# Reading the interface between a nanobody and a fungal DUF4219 protein

The target, a DUF4219 domain-containing protein from Pleosporales (possibly just one domain of it): MATGSAVTRVTVILNTPDDWFNWIFLCRDFAKDHKIWQYVNPDTPKESLPDLEAANPKPQLTDYKARASKLSDLSTEDRDSYRWEVEQWRLDEITLQKQERALVQLNTEITRSIATRHLYLIQDLPTVYDRLVALKKQFCPSTADRSRDLIVRGCAKYAGAW

The starting binder, a 126-residue nanobody: QVQLQESGGGLVQAGGSLRLSCAASGNTLGIFKMGWYRQAPGKERELVASIGYYGRTNYADSVKGRFTISRDNAKNTVYLQMNSLKPEDTAVYYCAAEALTTDGGVFDPSESYIYWGQGTQVTVSS

Predicted structure:
């Protein structure tokens, strides 16, 4: 049907630990530009991630009056408040759906931007967050590698700056 | 490019239950939302329920509380549990998958296609 009018190509392939900082920078840059980094940051404990399943609940009449089932059950003031809340909800829903699309795009870009021999690390992980956690463990330099200058500065900087 | 295989339709008495399944195959990596639409004779196709890749759900008001959508991302399969069925739920039910478009193998989150299944008949007798 439609062909995409804008194409972003990932130019860094994650193959060795030396690739990590350039590669994760591109992932983070994309995620921040699309306002999804809070959902995917590998330094966030899993239990502290925002709950995307429960994001942006639709306003209900019962938020204003128990057992309300129709708009006329509310006072005039509460009807106006409800209508305003529903409109704000609709605007937030548009934004959230764009974020959900970007999460799927980033998930597929991760798959396309790692060397084929490493796909086994992520092939059974469904989310960007889980993939980034797994890839960080594999490719972010270890303590032993930190004695080589480059690795200590890189890992310490990114771990604190997410 | 995405193929959808539906199952689970049929005839049921009012008050009964059915469970629909839809498995997606082919190029499924860009699918960000799956769901069910229905179309009764002479009527427009309408959304029944949808679920995003990360689990957010949306329901038509007419089915809220009676129908539950769920998704198994490992199997690329979506399910619709339909309880307390009414004669007005009678329709052809279509699985749908919304997927990002590609250009040169790169997904574009600003554009998407909807892929449709063949449909499965649900008939609720009174």
């Amino acid at each position: 049907m439609a062909t995409g009018s804008a194409v972003t190509r990932v130019t860094v392939i994650l193959n060795t630990p030396d690739d990590w900082f350039n590669w994760i920078f591109l992932c983070r840059d994309f995620a921040k530009d699309h306002k999804i980094w809070q959902y995917v940051n590998p330094d966030t404990p899993k239990e502290s991630l925002p709950d995307l399943e429960a994001a942006n609940p639709k306003p209900q009449l019962t938020d204003y009056k128990a057992r309300a089932s129709k708009l006329s059950d509310l006072s005039t003031e509460d009807r106006d408040s409800y209508r305003w809340e529903v409109e704000q909800w609709r605007l937030d829903e548009i934004t959230l759906q764009k974020q959900e699309r970007a999460l799927v795009q980033l998930n597929t870009e991760i798959t396309r931007s790692i060397a084929t021999r490493h796909l086994y690390l992520i092939q059974d992980l469904p989310t960007v967050y889980d993939r980034l956690v797994a890839l960080k463990k594999q490719f972010c330099p270890s303590t032993a590698d930190r004695s080589r200058d480059l690795i200590v500065r890189g890992c310490a900087k990114y771990a604190g700056a997410w | 490019q995405v193929q959808l295989q539906e199952s689970g339709g049929g005839l049921v008495q009012a008050g009964g239950s059915l469970r629909l399944s839809c498995a997606a195959s082919g190029n499924t990596l860009g699918i960000f939302k799956m769901g069910w639409y229905r179309q009764a004779p002479g009527k427009e196709r309408e959304l029944v329920a949808s679920i995003g890749y990360y689990g957010r759900t949306n329901y038509a008001d007419s089915v809220k509380g009676r129908f539950t959508i769920s998704r198994d991302n490992a199997k690329n399969t979506v399910y619709l549990q339909m309880n307390s069925l009414k004669p007005e739920d009678t329709a052809v039910y279509y699985c749908a998958a919304e997927a990002l478009t590609t250009d040169g193998g790169v997904f574009d989150p600003s554009e998407s296609y909807i892929y449709w299944g063949q449909g499965t008949q649900v008939t609720v007798s009174s």

The site centres on a target helix carrying acidic Glu93 and Glu100, basic Arg101, polar Gln105 and hydrophobic Leu96, Leu103 and Val104. Loops around Leu52 and Pro126 lie alongside. Numbering is sequential along each chain, with no antibody scheme.

Every structure and binding effect here comes from computation rather than measurement. Each design mutates the incumbent, the best binder so far, and is compared with it.

## 1. Positions 54 and 56

In the binder's CDR2, we put arginine in place of Tyr54 and methionine in place of Arg56. Tyr54 packs against the target's Leu52, Leu103 and Thr127 and hydrogen-bonds to its Val128 backbone. Arg56 forms salt bridges with target Glu93 and Glu100, hydrogen-bonds to the Ala55 backbone and lies against Leu52, Glu53 and Leu96.

This variant is dropped, as it is predicted to bind far worse. No reliable bound arrangement emerges. Methionine cannot form salt bridges, a plausible cause, though either mutation could be responsible.

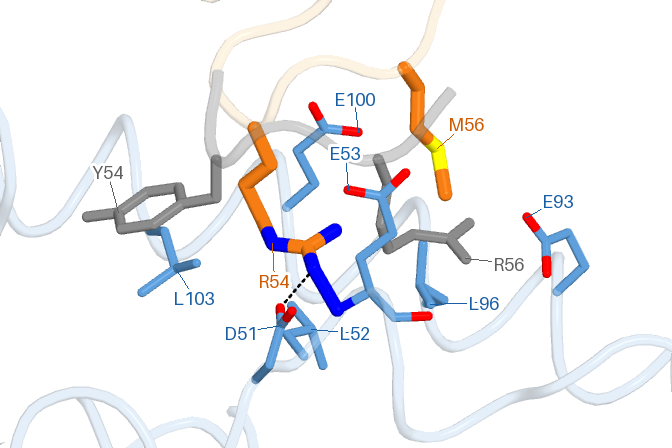
Arginine at binder position 54 and methionine at 56 near target Leu52, Glu93, Glu100 and Leu103, with old side chains gray, new ones orange and target residues blue. The close-ups each come from a single predicted structure, whose polar contacts are dashed; some don't hold up in repeat predictions, and the text doesn't count them.

## 2. Positions 106 and 109

CDR3 receives phenylalanine in place of Val106, which touches target Val7 and Arg9, and asparagine in place of Pro109, which touches target Arg101 and Gln105.

The result is predicted to be on par with the incumbent, which stays. The binder shifts, and Phe106 meets the target's Leu26, Cys27, Leu106, Glu109 and Ser113, while Asn109 finds no lasting partner. Gains and losses may cancel.

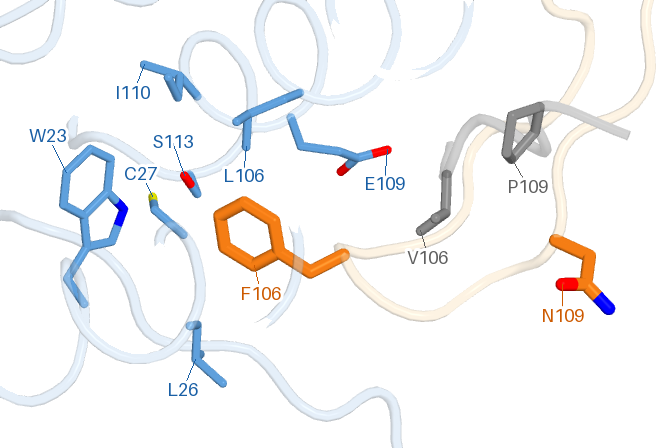
Phenylalanine at binder position 106 and asparagine at 109, with the old binder overlaid on the new pose, and target Leu26, Cys27 and Leu106.

## 3. Position 102

Next comes isoleucine in place of Thr102, a CDR3 residue without stable target contacts.

Our calculations indicate no effect on complex formation, so the incumbent remains. Isoleucine makes no stable contact either, presumably leaving its added hydrophobic surface unused.

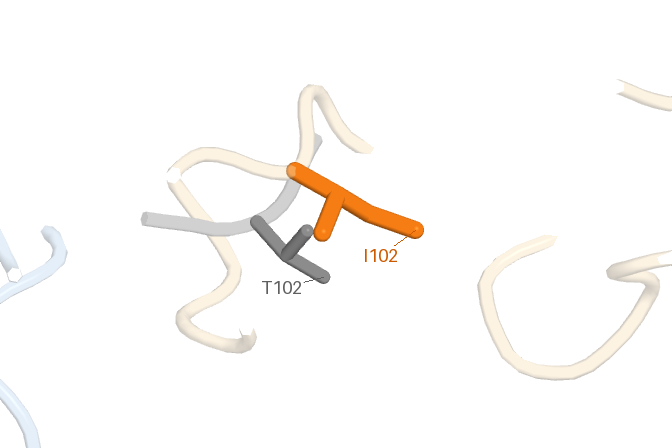
Isoleucine in place of binder Thr102, with no target residue close enough to draw.

## 4. Positions 103 and 113

This design has leucine in place of Asp103 and aspartate in place of Tyr113. Neither original CDR3 residue holds a target contact.

The prediction is no gain and no loss, and neither mutation is kept. Both positions stay unengaged, which probably explains the tolerance, although binder Phe107 stops packing against target Gln105.

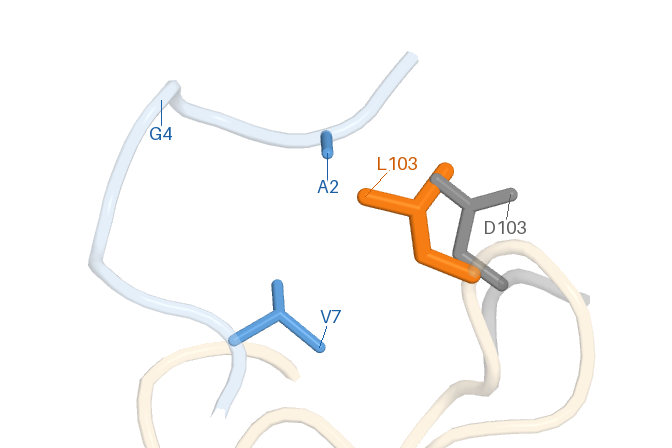
Leucine in place of binder Asp103, near target Ala2, Gly4 and Val7.

## 5. Positions 55 and 56

We try isoleucine in place of Gly55, which grazes target Glu53, and glutamine in place of the salt-bridging Arg56.

This is expected to be a far poorer binder than the incumbent, and the model cannot place it with confidence. Glutamine lacks the charge to pair with the target's glutamates, and isoleucine may also strain a loop that relies on glycine's flexibility.

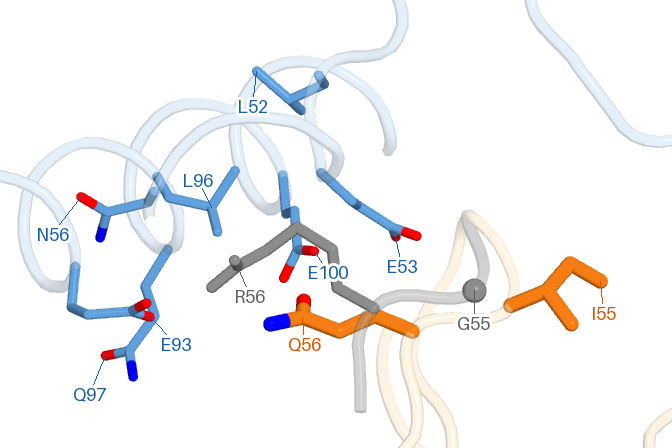
Isoleucine at binder position 55 and glutamine at 56, near target Glu53, Glu93 and Glu100.

## 6. Positions 54 and 56

Here asparagine stands in place of Tyr54, whose ring meets the target's leucines, and lysine in place of Arg56, which bridges its glutamates.

The calculations strongly disfavor this complex and yield no dependable pose. Lysine keeps the positive charge but lacks arginine's broad guanidinium group, which can engage two carboxylates at once. Charge alone may be insufficient, though Asn54 confounds the comparison.

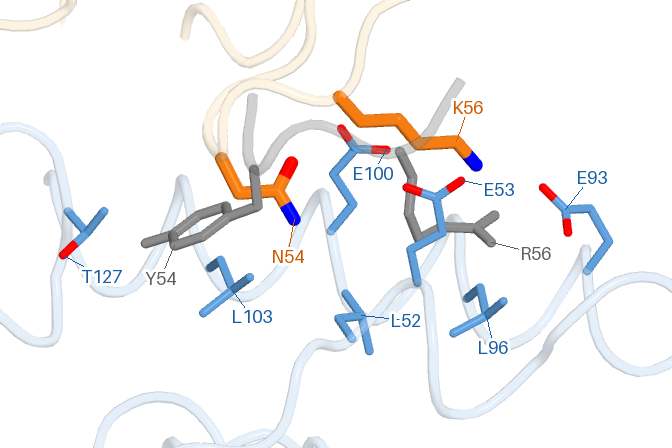
Asparagine at binder position 54 and lysine at 56, near target Leu52, Glu93, Glu100 and Leu103.

## 7. Positions 56 and 109

We combine tyrosine in place of Arg56, the partner of target Glu93 and Glu100, with glutamine in place of Pro109, which rests on target Arg101 and Gln105.

This variant is discarded, with far weaker predicted binding and no trustworthy pose. Four different pairs of mutations now share both this outcome and the loss of Arg56. That implicates the arginine, although none changes it alone.

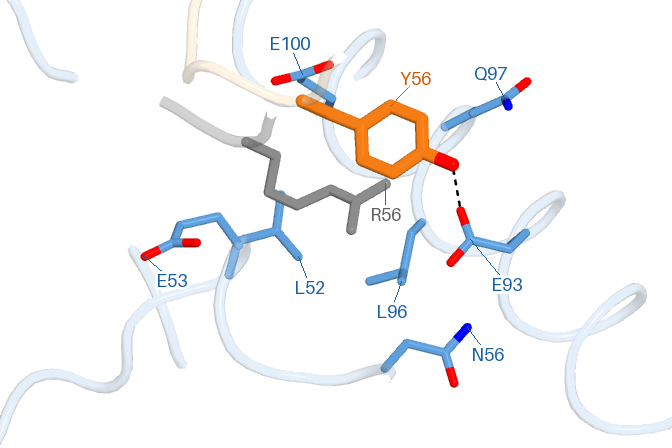
Tyrosine in place of binder Arg56, near target Glu93, Leu96 and Glu100.

## 8. Positions 30 and 53

The mutations are valine in place of Gly30 in CDR1 and asparagine in place of Tyr53 in CDR2. Gly30 brushes target Val104. Tyr53 packs against target Val104 and Pro126 and hydrogen-bonds to the latter's backbone.

This design is predicted to bind worse than the incumbent and is set aside. Val30 only skims target Val104 and Thr108, while Asn53 retains Val104 but loses Pro126. Asparagine is probably too short to span both, though the valine may also cost something.

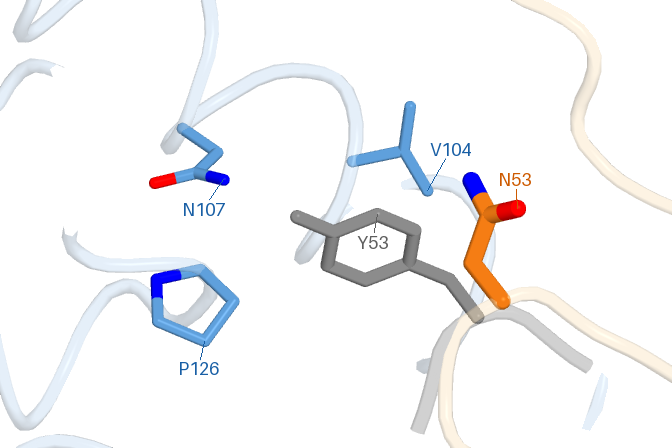
Asparagine in place of binder Tyr53, near target Val104, Asn107 and Pro126.

## 9. Position 112

We put glutamate in place of Ser112, a CDR3 residue in faint contact with target Arg101.

Our calculations indicate that this disfavors complex formation, so serine stays. Glu112 does pack against Arg101 and form a salt bridge, while binder Val106 loses target Val7. The new ion pair may not repay the cost of stripping water from its charges.

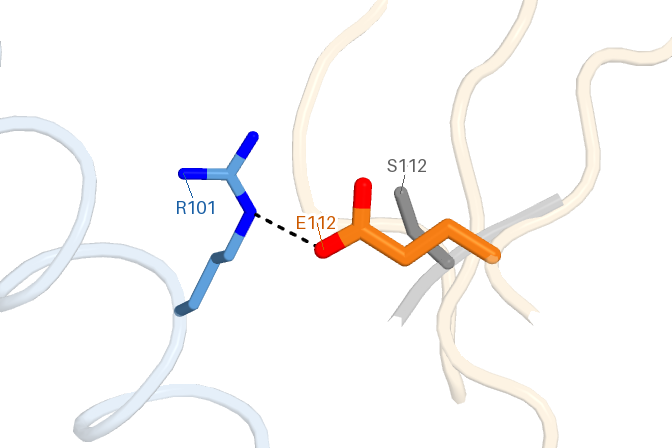
Glutamate in place of binder Ser112, beside target Arg101.

## 10. Position 32

CDR1 receives asparagine in place of Phe32, which packs against target Arg101 and Val104.

The Asn32 variant is a keeper: predicted to bind better, it becomes the incumbent. Asparagine touches only Val104, so added contact cannot explain the gain. A smaller, polar side chain may leave Arg101 more room.

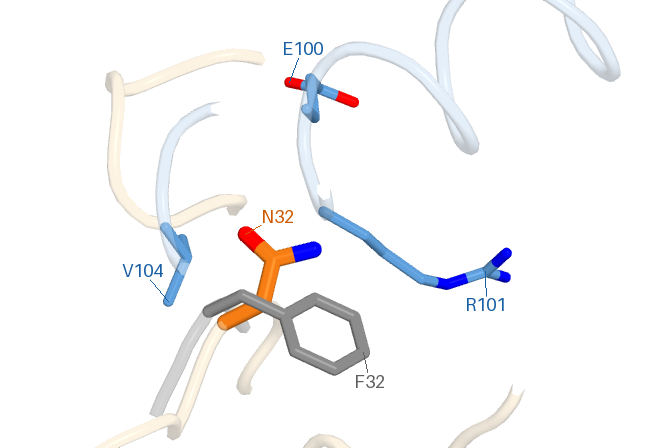
Asparagine in place of binder Phe32, near target Glu100, Arg101 and Val104.

## 11. Positions 100 and 102

On the Asn32 incumbent, we try isoleucine in place of Leu100 and leucine in place of Thr102. Leu100 lies against target Arg101, Val104 and Gln105, while Thr102 has no settled partner.

This is expected to be a far better binder, and both mutations are carried forward. Ile100 keeps the same partners and Leu102 has none. Elsewhere, binder Phe107 gains target Phe30, binder Pro109 gains target His34, and binder Arg56 trades packing on target Leu52 for Ala55. The pair may reshape CDR3 for a closer fit, but neither mutation can be credited alone.

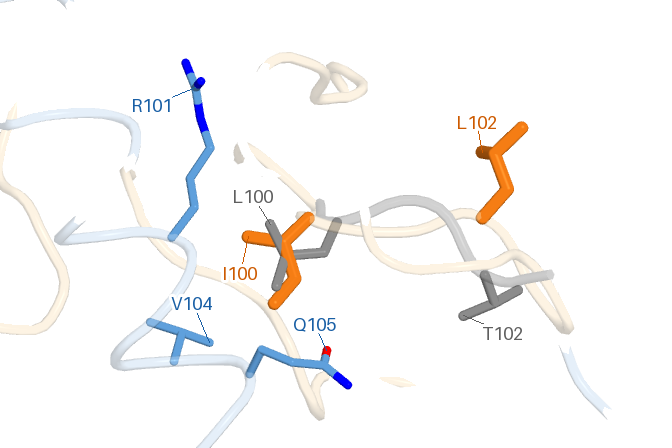
Isoleucine at binder position 100 and leucine at 102, with target Arg101, Val104 and Gln105.

## 12. Position 107

We put leucine in place of CDR3's Phe107, which now nestles among target Phe30, His34, Arg101, Ala102 and Gln105.

The calculations disfavor this complex, so phenylalanine stays. Leu107 packs only against target Gln105 and Thr108, with a backbone hydrogen bond to Gln105. Leucine probably lacks the size and flat ring that suit the target's Phe30 and His34.

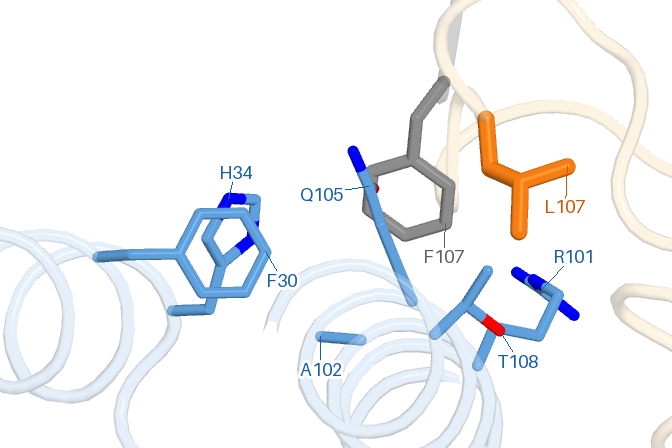
Leucine in place of binder Phe107, near target Phe30, His34, Gln105 and Thr108.

## 13. Positions 32 and 110

This design has tryptophan in place of both Asn32, which touches target Val104, and Ser110, which lightly meets target Lys98 and Arg101.

The double variant is dropped, being predicted to bind far worse. Trp32 spreads across target Gln97, Glu100, Arg101 and Val104, and Trp110 covers Lys98 and Arg101. However, the binder shifts, and target Arg101 loses its salt bridge with binder Glu98 and its packing with binder Phe107. Crowding by either ring could be the cause.

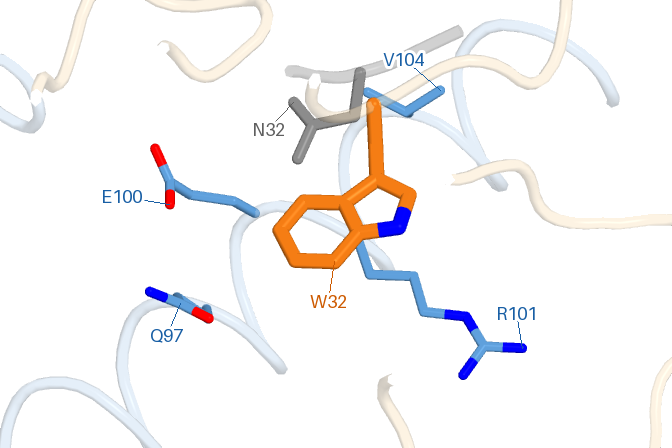
Tryptophan in place of binder Asn32, near target Gln97, Glu100, Arg101 and Val104.

## 14. Position 109

We try glutamate in place of Pro109, which now packs against target His34 and Lys98 and hydrogen-bonds through its backbone to target Arg101.

This is predicted to be a poorer binder than the incumbent and is not kept. Glu109 holds no contact despite the nearby positive charges, and the binder moves. Proline's compact ring probably suits this CDR3 arrangement; its replacement in design 2 was tolerated in a different background, alongside Phe106.

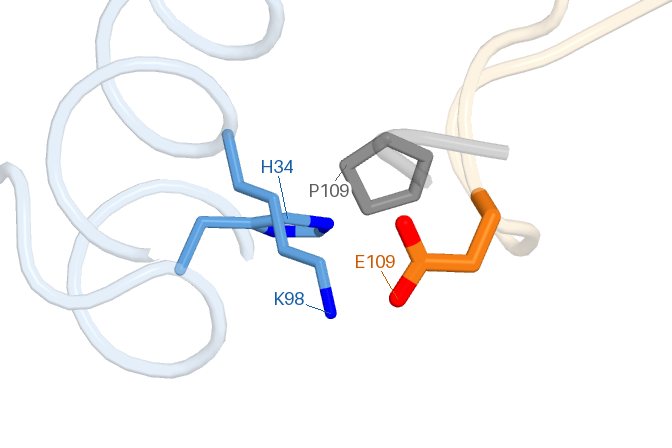
Glutamate in place of binder Pro109, near target His34 and Lys98.

## 15. Position 54

We put valine in place of Tyr54, which contacts target Leu52, Leu103, Thr127 and Val128.

Our calculations indicate a neutral effect, so the incumbent stands. Val54 packs against target Leu52, Glu53 and Glu100. Binder Tyr53 loses target Pro126, but both binder residues gain backbone hydrogen bonds to Glu100, perhaps compensating. Tyrosine thus seems dispensable here, adding to the suspicion that designs 1 and 6 suffered from losing Arg56.

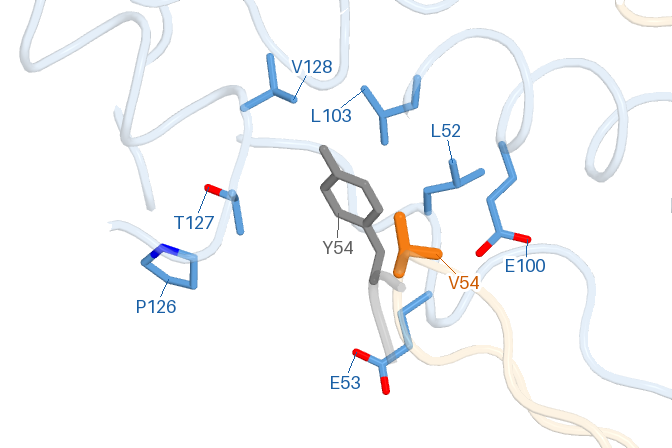
Valine in place of binder Tyr54, near target Leu52, Glu53, Glu100 and Leu103.

## What the predictions favor

The best overall is design 11, carrying Asn32, Ile100 and Leu102: QVQLQESGGGLVQAGGSLRLSCAASGNTLGINKMGWYRQAPGKERELVASIGYYGRTNYADSVKGRFTISRDNAKNTVYLQMNSLKPEDTAVYYCAAEAITLDGGVFDPSESYIYWGQGTQVTVSS

It is predicted to bind far better than the starting nanobody, through a confidently modelled interface.

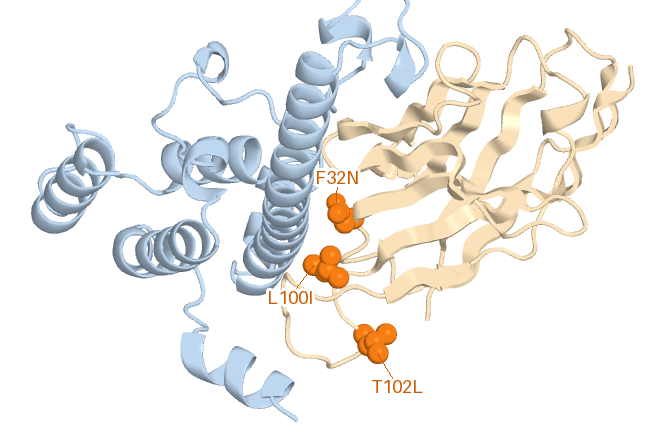
The final complex, with the target pale blue, the binder pale orange and side chains differing from the start as orange spheres.

In CDR2, the predictions favor arginine at 56, facing target Glu93 and Glu100, and tyrosine at 53, reaching target Val104 and Pro126, though both were only changed in pairs. Position 54 accepts tyrosine or valine against target Leu52.

In CDR3, they favor Ile100 on the target helix together with Leu102, an aromatic ring at 107 beside target Phe30 and His34, and proline at 109. In CDR1, a small polar residue at 32 is preferred to phenylalanine.

The changes to avoid are removing binder Arg56, introducing glutamate at 109 or 112, and placing tryptophans at 32 and 110 together. Around target Arg101, added bulk or charge appears less useful than preserving the fit of binder Glu98, Ile100, Phe107 and Pro109.